Client: Which surface of the transcriptional regulator ClgR does this nanobody cover?

Target sequence: MILVRQEIGDVLRDLRLQKGKTLRQVAGRASVALGYLSEVERGQKEASSEILAAVADALDVPISSIMREVGDRISVLEGLQTFPDVVPDDLASLGGDYAQPELSLR

Starting nanobody: QLQLVESGGGLVQAGGSMRLSCAASGSISDYVMGWHRQAPGKQRELVAAIDDDSTKYDDSVKGRFTISRDNTKNTVYLQMNSLKVEDTAVYYCARNKDGTSSSFDYWGQGTQVTVSS

Modelled complex:
């Protein structure tokens, strides 16, 4: 099962470490409790829109960049799943949704 | 003033292993430590980072490199396995400044890693 909150947490942690910032620095700047941010990074809590915005600002990144990276990671995970080969070139049977060619079941 | 000294670099055959060490003159607890690398003509890039709770790796080294630390010795390690020619670079140890800094501000002198085919 793909947990969106886990992927969001992983991206936030990776960006924080990429920038050399501690949990304490980010939590302080975002005005969130240290323990709460730790749980968000571990995928144990859902971050609200307001929390995501505050953390993105504390990390000096656009929230759009966070969401794009989350989407990219989820796309990779979806490509590892096996989908029924009932409608290989038409994804309407999957809820009218979008598939990348590399993520389609052959 | 914090000093970071890397060691363990050198020449290694492709497919081989090497361990880098970074000795800090002060505490590394409550800080983010990182290994960066810079190949000739390329920008310096983060290879791996570690804090008290978490690690992060660049995608190109996942599964091959392992960052670790010993807070009692103020030392950070980078274990590099399954080395490729593309891993050839100068490797730098880095730490963020105190709690007022938002980036890696302390850097070692670097250690050369050369992977031969």
């Amino acid at each position: 099962m793909i947990l969106v909150r886990q992927e969001i947490g992983d991206v936030l942690r990776d960006l924080r470490l990429q920038k050399g910032k501690t949990l304490r620095q980010v939590a302080g700047r975002a005005s969130v409790a240290l323990g709460y941010l730790s749980e968000v990074e571990r995928g144990q809590k859902e971050a609200s829109s307001e929390i995501l915005a505050a953390v993105a600002d504390a990390l000096d990144v656009p929230i759009s960049s966070i969401m794009r990276e989350v989407g990219d990671r989820i796309s990779v995970l979806e490509g590892l799943q096996t989908f029924p080969d009932v409608v290989p070139d038409d994804l309407a049977s999957l809820g009218g949704d979008y598939a990348q060619p590399e993520l389609s079941l052959r | 003033q914090l000093q970071l000294v890397e060691s363990g670099g050198g020449l290694v055959q492709a497919g081989g292993s090497m361990r880098l060490s970074c000795a800090a003159s002060g505490s590394i607890s409550d800080y983010v430590m990182g290994w960066h690398r810079q190949a000739p003509g390329k920008q310096r890039e983060l290879v791996a980072a570690i804090d008290d709770d978490s690690t992060k790796y660049d995608d190109s080294v996942k599964g091959r490199f392992t960052i670790s630390r010993d807070n009692t010795k103020n030392t950070v390690y980078l274990q590099m396995n399954s080395l490729k020619v593309e891993d050839t670079a100068v490797y730098y140890c880095a730490r963020n400044k105190d709690g007022t800094s938002s980036s890696f501000d302390y850097w070692g002198q670097g250690t050369q890693v050369t992977v031969s085919s």

Consultant: It covers a helix carrying Arg13, Asp14 and Arg16 through Lys19, a loop of Gly20, Lys21 and Thr22, and Leu23 and Gln25 in the next helix. The structures are predictions, and every binding outcome is computed from them rather than measured. Numbering runs sequentially along each chain, not by an antibody scheme.

Client: What does Ser54Arg do in the binder's CDR2?

Consultant: Computed binding goes down sharply. Serine rests against the target's Arg13, whereas the variant has no reliable placement. A long, positive side chain probably suits that positive neighbour poorly.

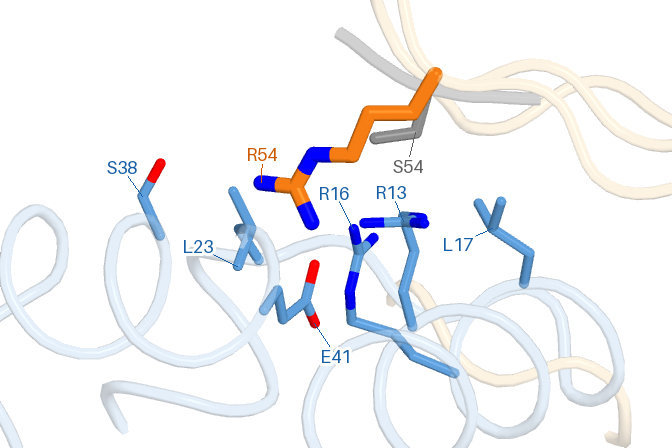
Ser54Arg near target Arg13, Arg16 and Leu17, with the old side chain gray, the new one orange and target residues blue. Dashes in these pictures mark polar contacts in a single prediction; a bond that most other predictions lack is treated as absent in the text.

Client: And Gly99Ala, in CDR3?

Consultant: The predicted effect is strongly negative. Glycine only grazes the target's Gln25, yet alanine leaves the complex uncertain. The loop may need a backbone shape that glycine adopts most easily.

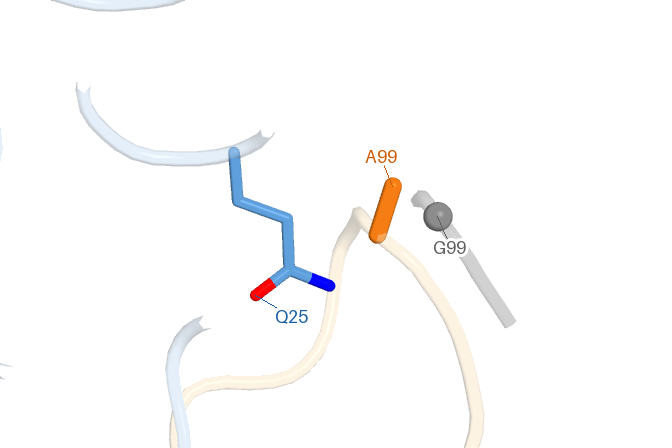
Gly99Ala beside target Gln25.

Client: How about Asn96Gln in the same loop?

Consultant: It is far less likely to bind, by the model. Asparagine lies against the target's Gly20 and hydrogen-bonds to its backbone. Glutamine yields no dependable arrangement, perhaps because its extra carbon carries the amide too far.

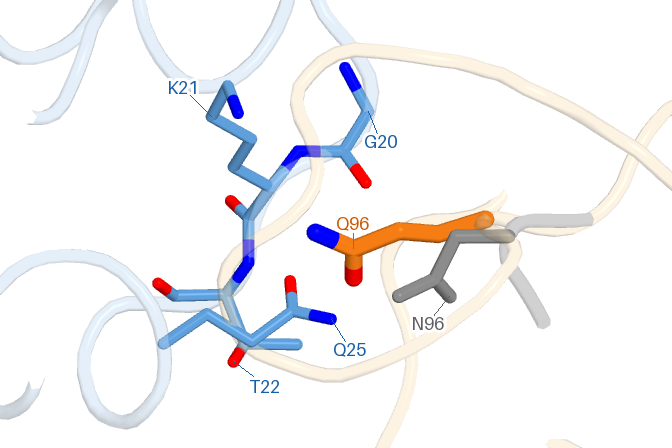
Asn96Gln with target Gly20, Lys21, Thr22 and Gln25.

Client: What happens with Ser54Val?

Consultant: Computed binding goes up, and this becomes the working design. Like serine, valine contacts the target's Arg13, but it may fit the nonpolar stem of that side chain better. Meanwhile, binder Asp51 trades contact with target Leu17 for Thr22 and a hydrogen bond to Leu23's backbone, and binder Phe104 leaves target Lys19.

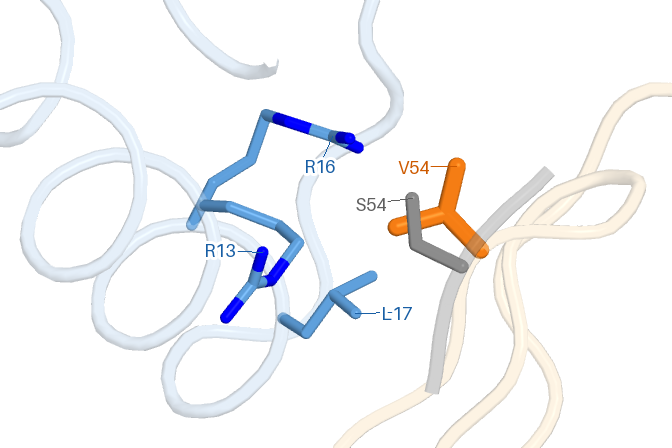
Ser54Val with target Arg13, Arg16 and Leu17.

Client: What about Ala49Trp, also in CDR2?

Consultant: The mutation has a large negative predicted effect. Alanine sits against the target's Leu17, and tryptophan gives no credible fit. There is probably too little room for its rings.

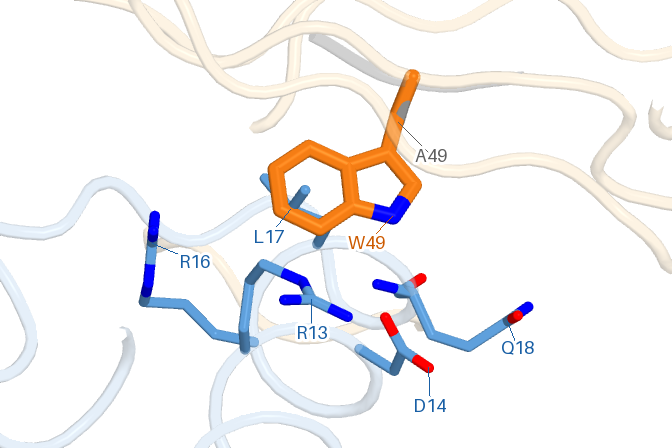
Ala49Trp near target Leu17 and Gln18.

Client: And Val32Tyr in CDR1?

Consultant: Computed binding drops steeply. Valine nestles among the target's Leu17, Gly20, Lys21 and Thr22. With tyrosine the docking is unresolved, suggesting that this spot cannot take more bulk.

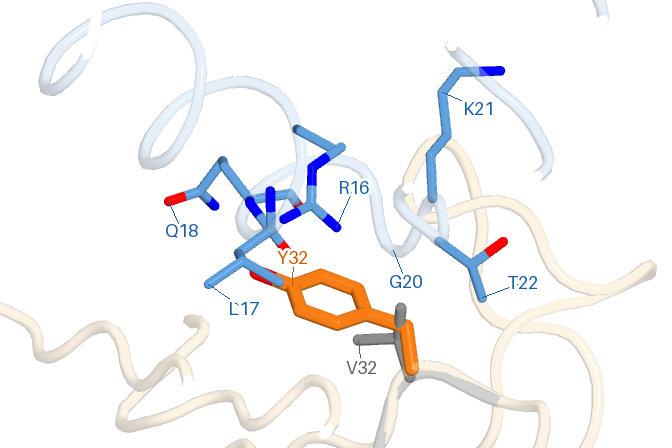
Val32Tyr among target Leu17, Gly20, Lys21 and Thr22.

Client: How does Asp98Glu fare in CDR3?

Consultant: By the model, it is much less likely to bind. In the working design, aspartate just brushes the target's Gln25. Glutamate keeps the charge but gives no convincing complex, which that faint contact doesn't explain.

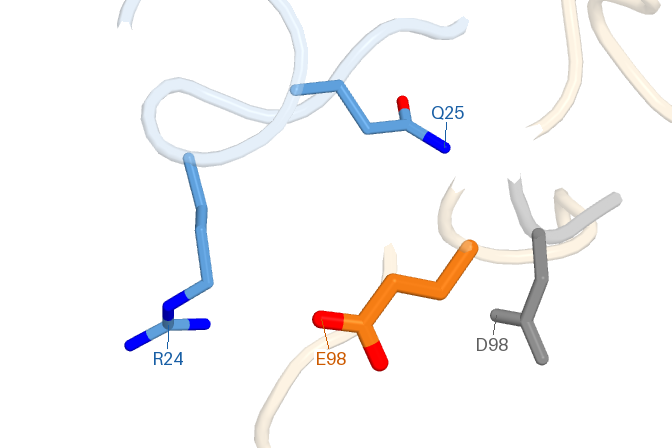
Asp98Glu beside target Arg24 and Gln25.

Client: What does Lys56Ile do in CDR2?

Consultant: Computed binding goes down. Isoleucine touches the same target residues as lysine, Asp14, Leu17 and Gln18, and binder Asp51 regains contact with Leu17. The cost may be losing a polar group beside Asp14 and Gln18.

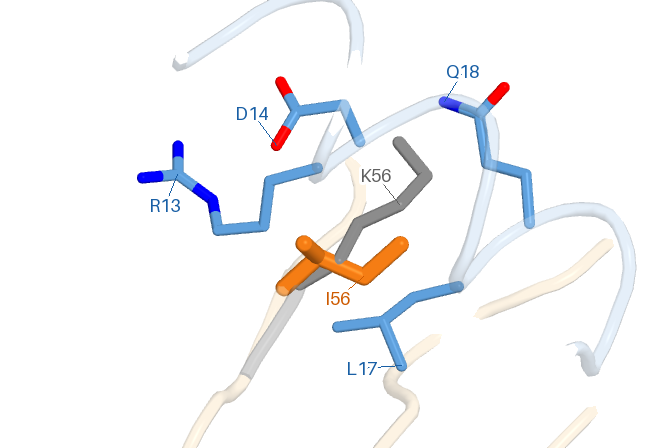
Lys56Ile with target Asp14, Leu17 and Gln18.

Client: And Gly99Arg?

Consultant: Its predicted effect is heavily negative. In the working design, Gly99 makes a backbone hydrogen bond with the target's Gln25. Arginine, like alanine, leaves the binder without a clear position, again suggesting that this loop needs glycine.

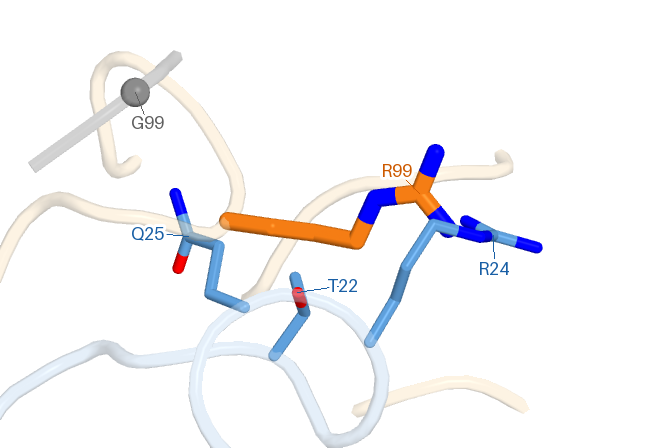
Gly99Arg near target Thr22, Arg24 and Gln25.

Client: What about Lys56Asn?

Consultant: That variant is less likely to bind, by the model. Asparagine hydrogen-bonds to the target's Asp14 and still meets Leu17, but loses Gln18. Polarity without reach seems insufficient here.

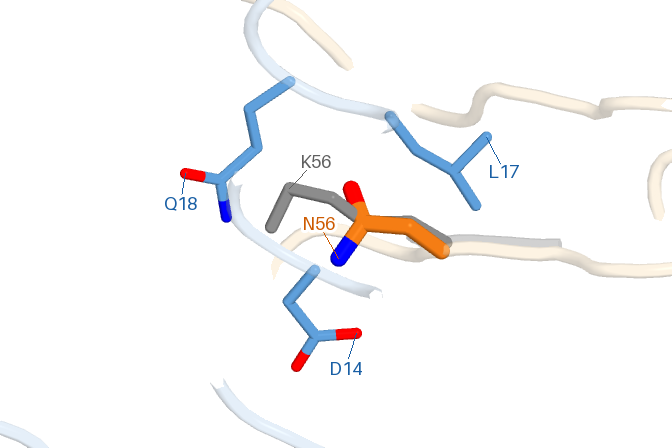
Lys56Asn with target Asp14, Leu17 and Gln18.

Client: How does Asp30Tyr/Val54Glu compare?

Consultant: Computed binding falls a long way. Asp30 in CDR1 skims the target's Thr22 and Val54 leans on its Arg13, while the variant has no trustworthy placement. Glutamate might look like a natural partner for arginine, but the two mutations cannot be judged separately.

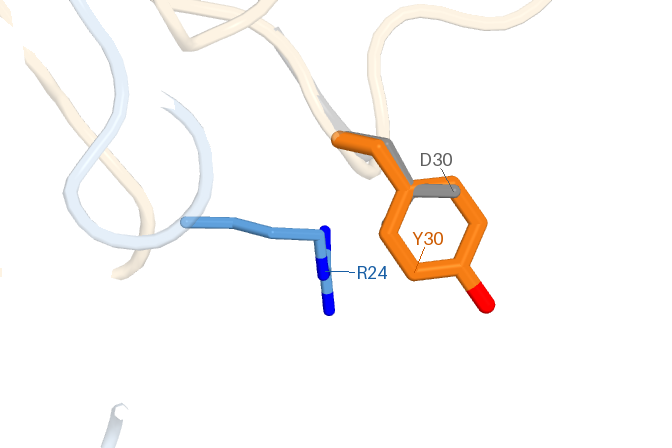
Asp30Tyr near target Arg24.

Client: And Asp51Glu in CDR2?

Consultant: The predicted effect is positive, so it joins Val54 in the working design. Glutamate keeps the salt bridge to the target's Arg16, the contact with Thr22 and the hydrogen bond to Leu23's backbone, though binder Asn96 loses its bond to target Gly20. The contacts alone don't explain the gain; the longer chain may reach its partners with less strain.

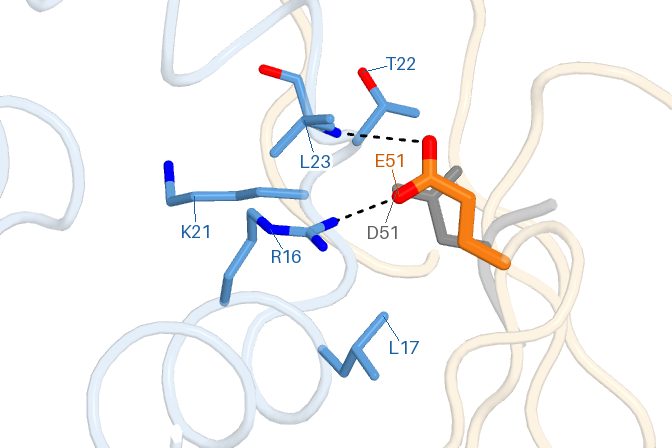
Asp51Glu with target Arg16, Thr22 and Leu23.

Client: What comes of Asn96Arg/Ser102Arg in CDR3?

Consultant: Binding becomes far less likely, by the model. At this stage Asn96 lightly touches the target's Gly20, Thr22 and Gln25, and Ser102 has no consistent partner. The variant finds no settled position. Added positive charge near an already basic surface could be responsible, but neither mutation is isolated.

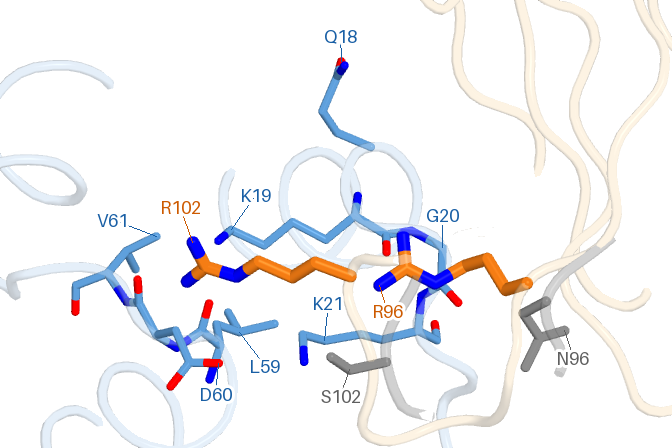
Asn96Arg/Ser102Arg near target Lys19, Gly20 and Lys21.

Client: And Ser101Tyr, in that loop too?

Consultant: It sends computed binding sharply down. Serine makes only glancing contact with the target's Gln25, and tyrosine leaves the complex poorly defined. So slight a contact offers no clear explanation.

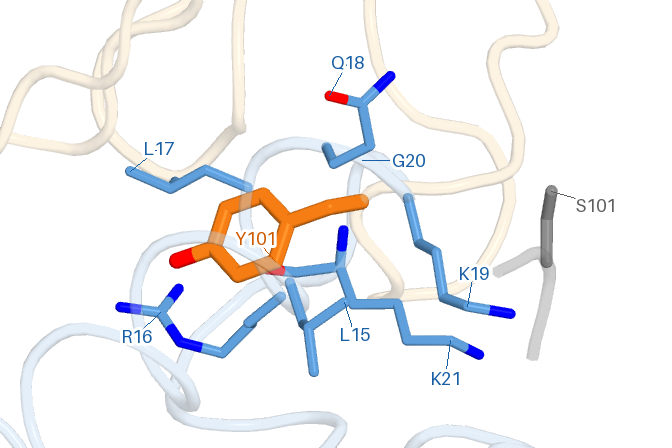
Ser101Tyr with target residues Leu15 through Lys21.

Client: What about Lys56Tyr/Asp105Ala?

Consultant: This variant is more likely to bind, by the model, and both mutations enter the working design. Tyrosine keeps lysine's contacts with the target's Asp14, Leu17 and Gln18 and adds a hydrogen bond to Gln18. Binder Asn96 also settles back against target Gly20, restoring the bond to its backbone. Position 105 in CDR3 has no stable contact before or after, so tyrosine offers the more visible explanation, but the credit belongs to the pair.

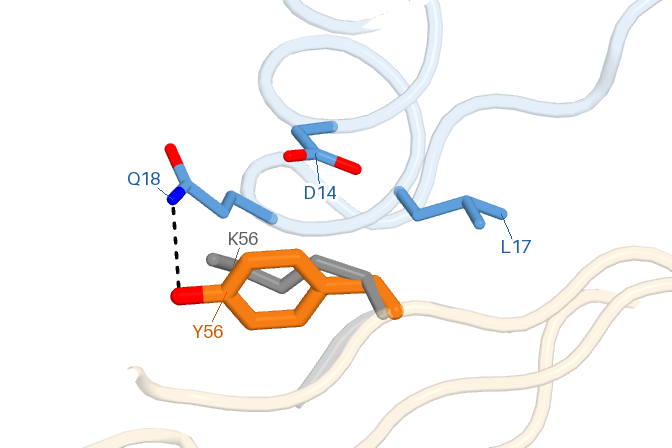
Lys56Tyr with target Asp14, Leu17 and Gln18.

Client: How does Val32Ile do?

Consultant: The predicted effect is strongly negative. Isoleucine retains valine's contacts with the target's Leu17, Gly20, Lys21 and Thr22, but binder Ala49 loses Leu17. One extra carbon may wedge the surfaces apart, consistent with the tyrosine result here.

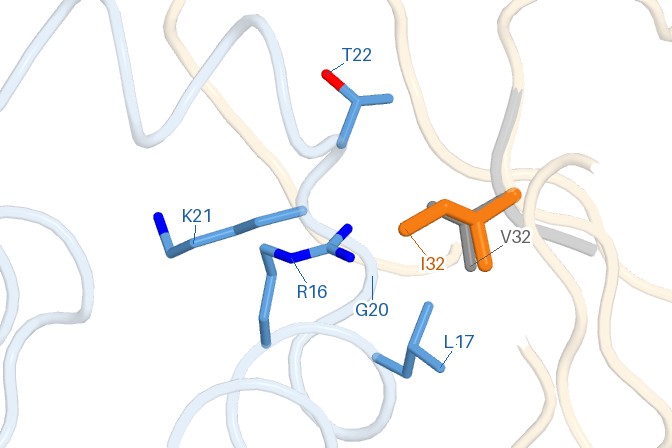
Val32Ile among target Leu17, Gly20, Lys21 and Thr22.

Client: And Tyr56Arg/Ser103Arg?

Consultant: Computed binding goes far down. Tyr56 spans the target's Asp14, Leu17 and Gln18, and Ser103 in CDR3 rests on its Gly20. With both replaced, no reliable complex emerges. Crowding, charge repulsion or losing the Gln18 hydrogen bond could each contribute.

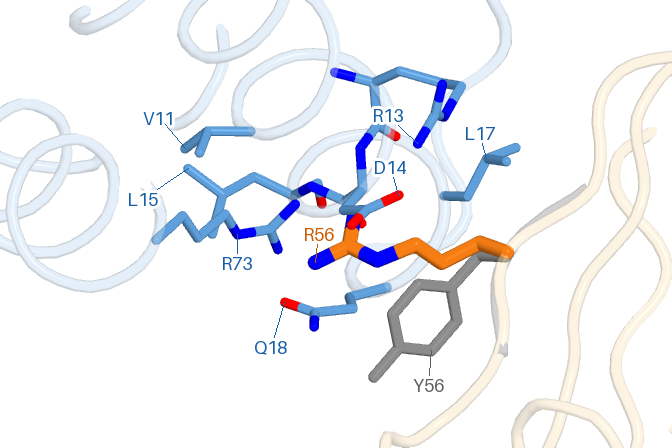
Tyr56Arg near target Asp14, Leu17 and Gln18.

Client: What does Thr55Asp do in CDR2?

Consultant: It makes binding less likely, by the model. Threonine grazes the target's Arg13, Asp14 and Leu17. Aspartate loses the touch on Asp14, possibly through repulsion between the acids, and a new hydrogen bond from binder Asn96 to target Gln25 apparently doesn't compensate.

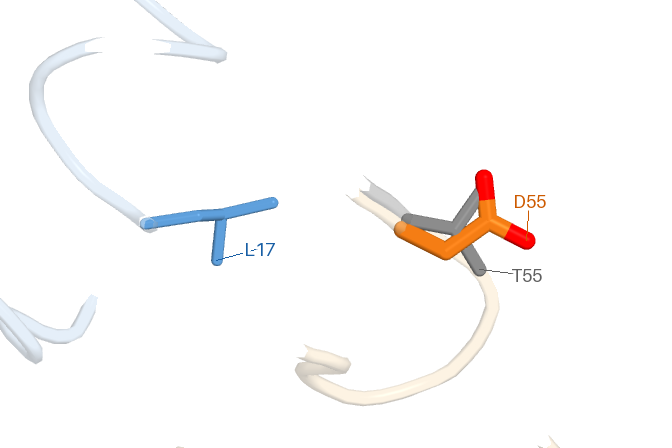
Thr55Asp beside target Leu17.

Client: Which design ranks best overall?

Consultant: The one carrying Asp51Glu/Ser54Val/Lys56Tyr/Asp105Ala. Its computed binding is far above that of the start, and its interface is predicted with confidence.

Final sequence: QLQLVESGGGLVQAGGSMRLSCAASGSISDYVMGWHRQAPGKQRELVAAIEDDVTYYDDSVKGRFTISRDNTKNTVYLQMNSLKVEDTAVYYCARNKDGTSSSFAYWGQGTQVTVSS

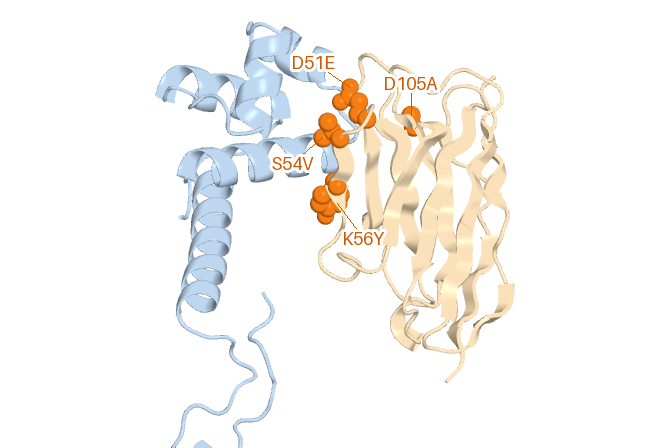
The final complex, with the target pale blue, the binder pale orange and side chains that differ from the start as orange spheres.

Client: So what does this target want from a binder?

Consultant: The predictions favor a close fit around the target's Leu17 and the loop that follows. Compact nonpolar side chains provide it at binder positions 32 and 49: valine and alanine. Along the target helix, they favor glutamate at binder position 51 to pair with Arg16, valine at 54 against Arg13, and a long side chain with a polar tip at 56 spanning Asp14, Leu17 and Gln18. Tyrosine does best there, though it is seen only alongside Ala105. Framework Leu46 also meets the target's Gln18, while the binder's Asn96, Ser103 and Phe104 gather around target Gly20.

They argue against extra bulk at binder positions 32, 49 and 101, lengthening Asn96 or Asp98, replacing Gly99, and putting aspartate at 55. Every variant that adds arginine also loses heavily in computed binding, so the predictions favor keeping new arginines away from this largely basic surface.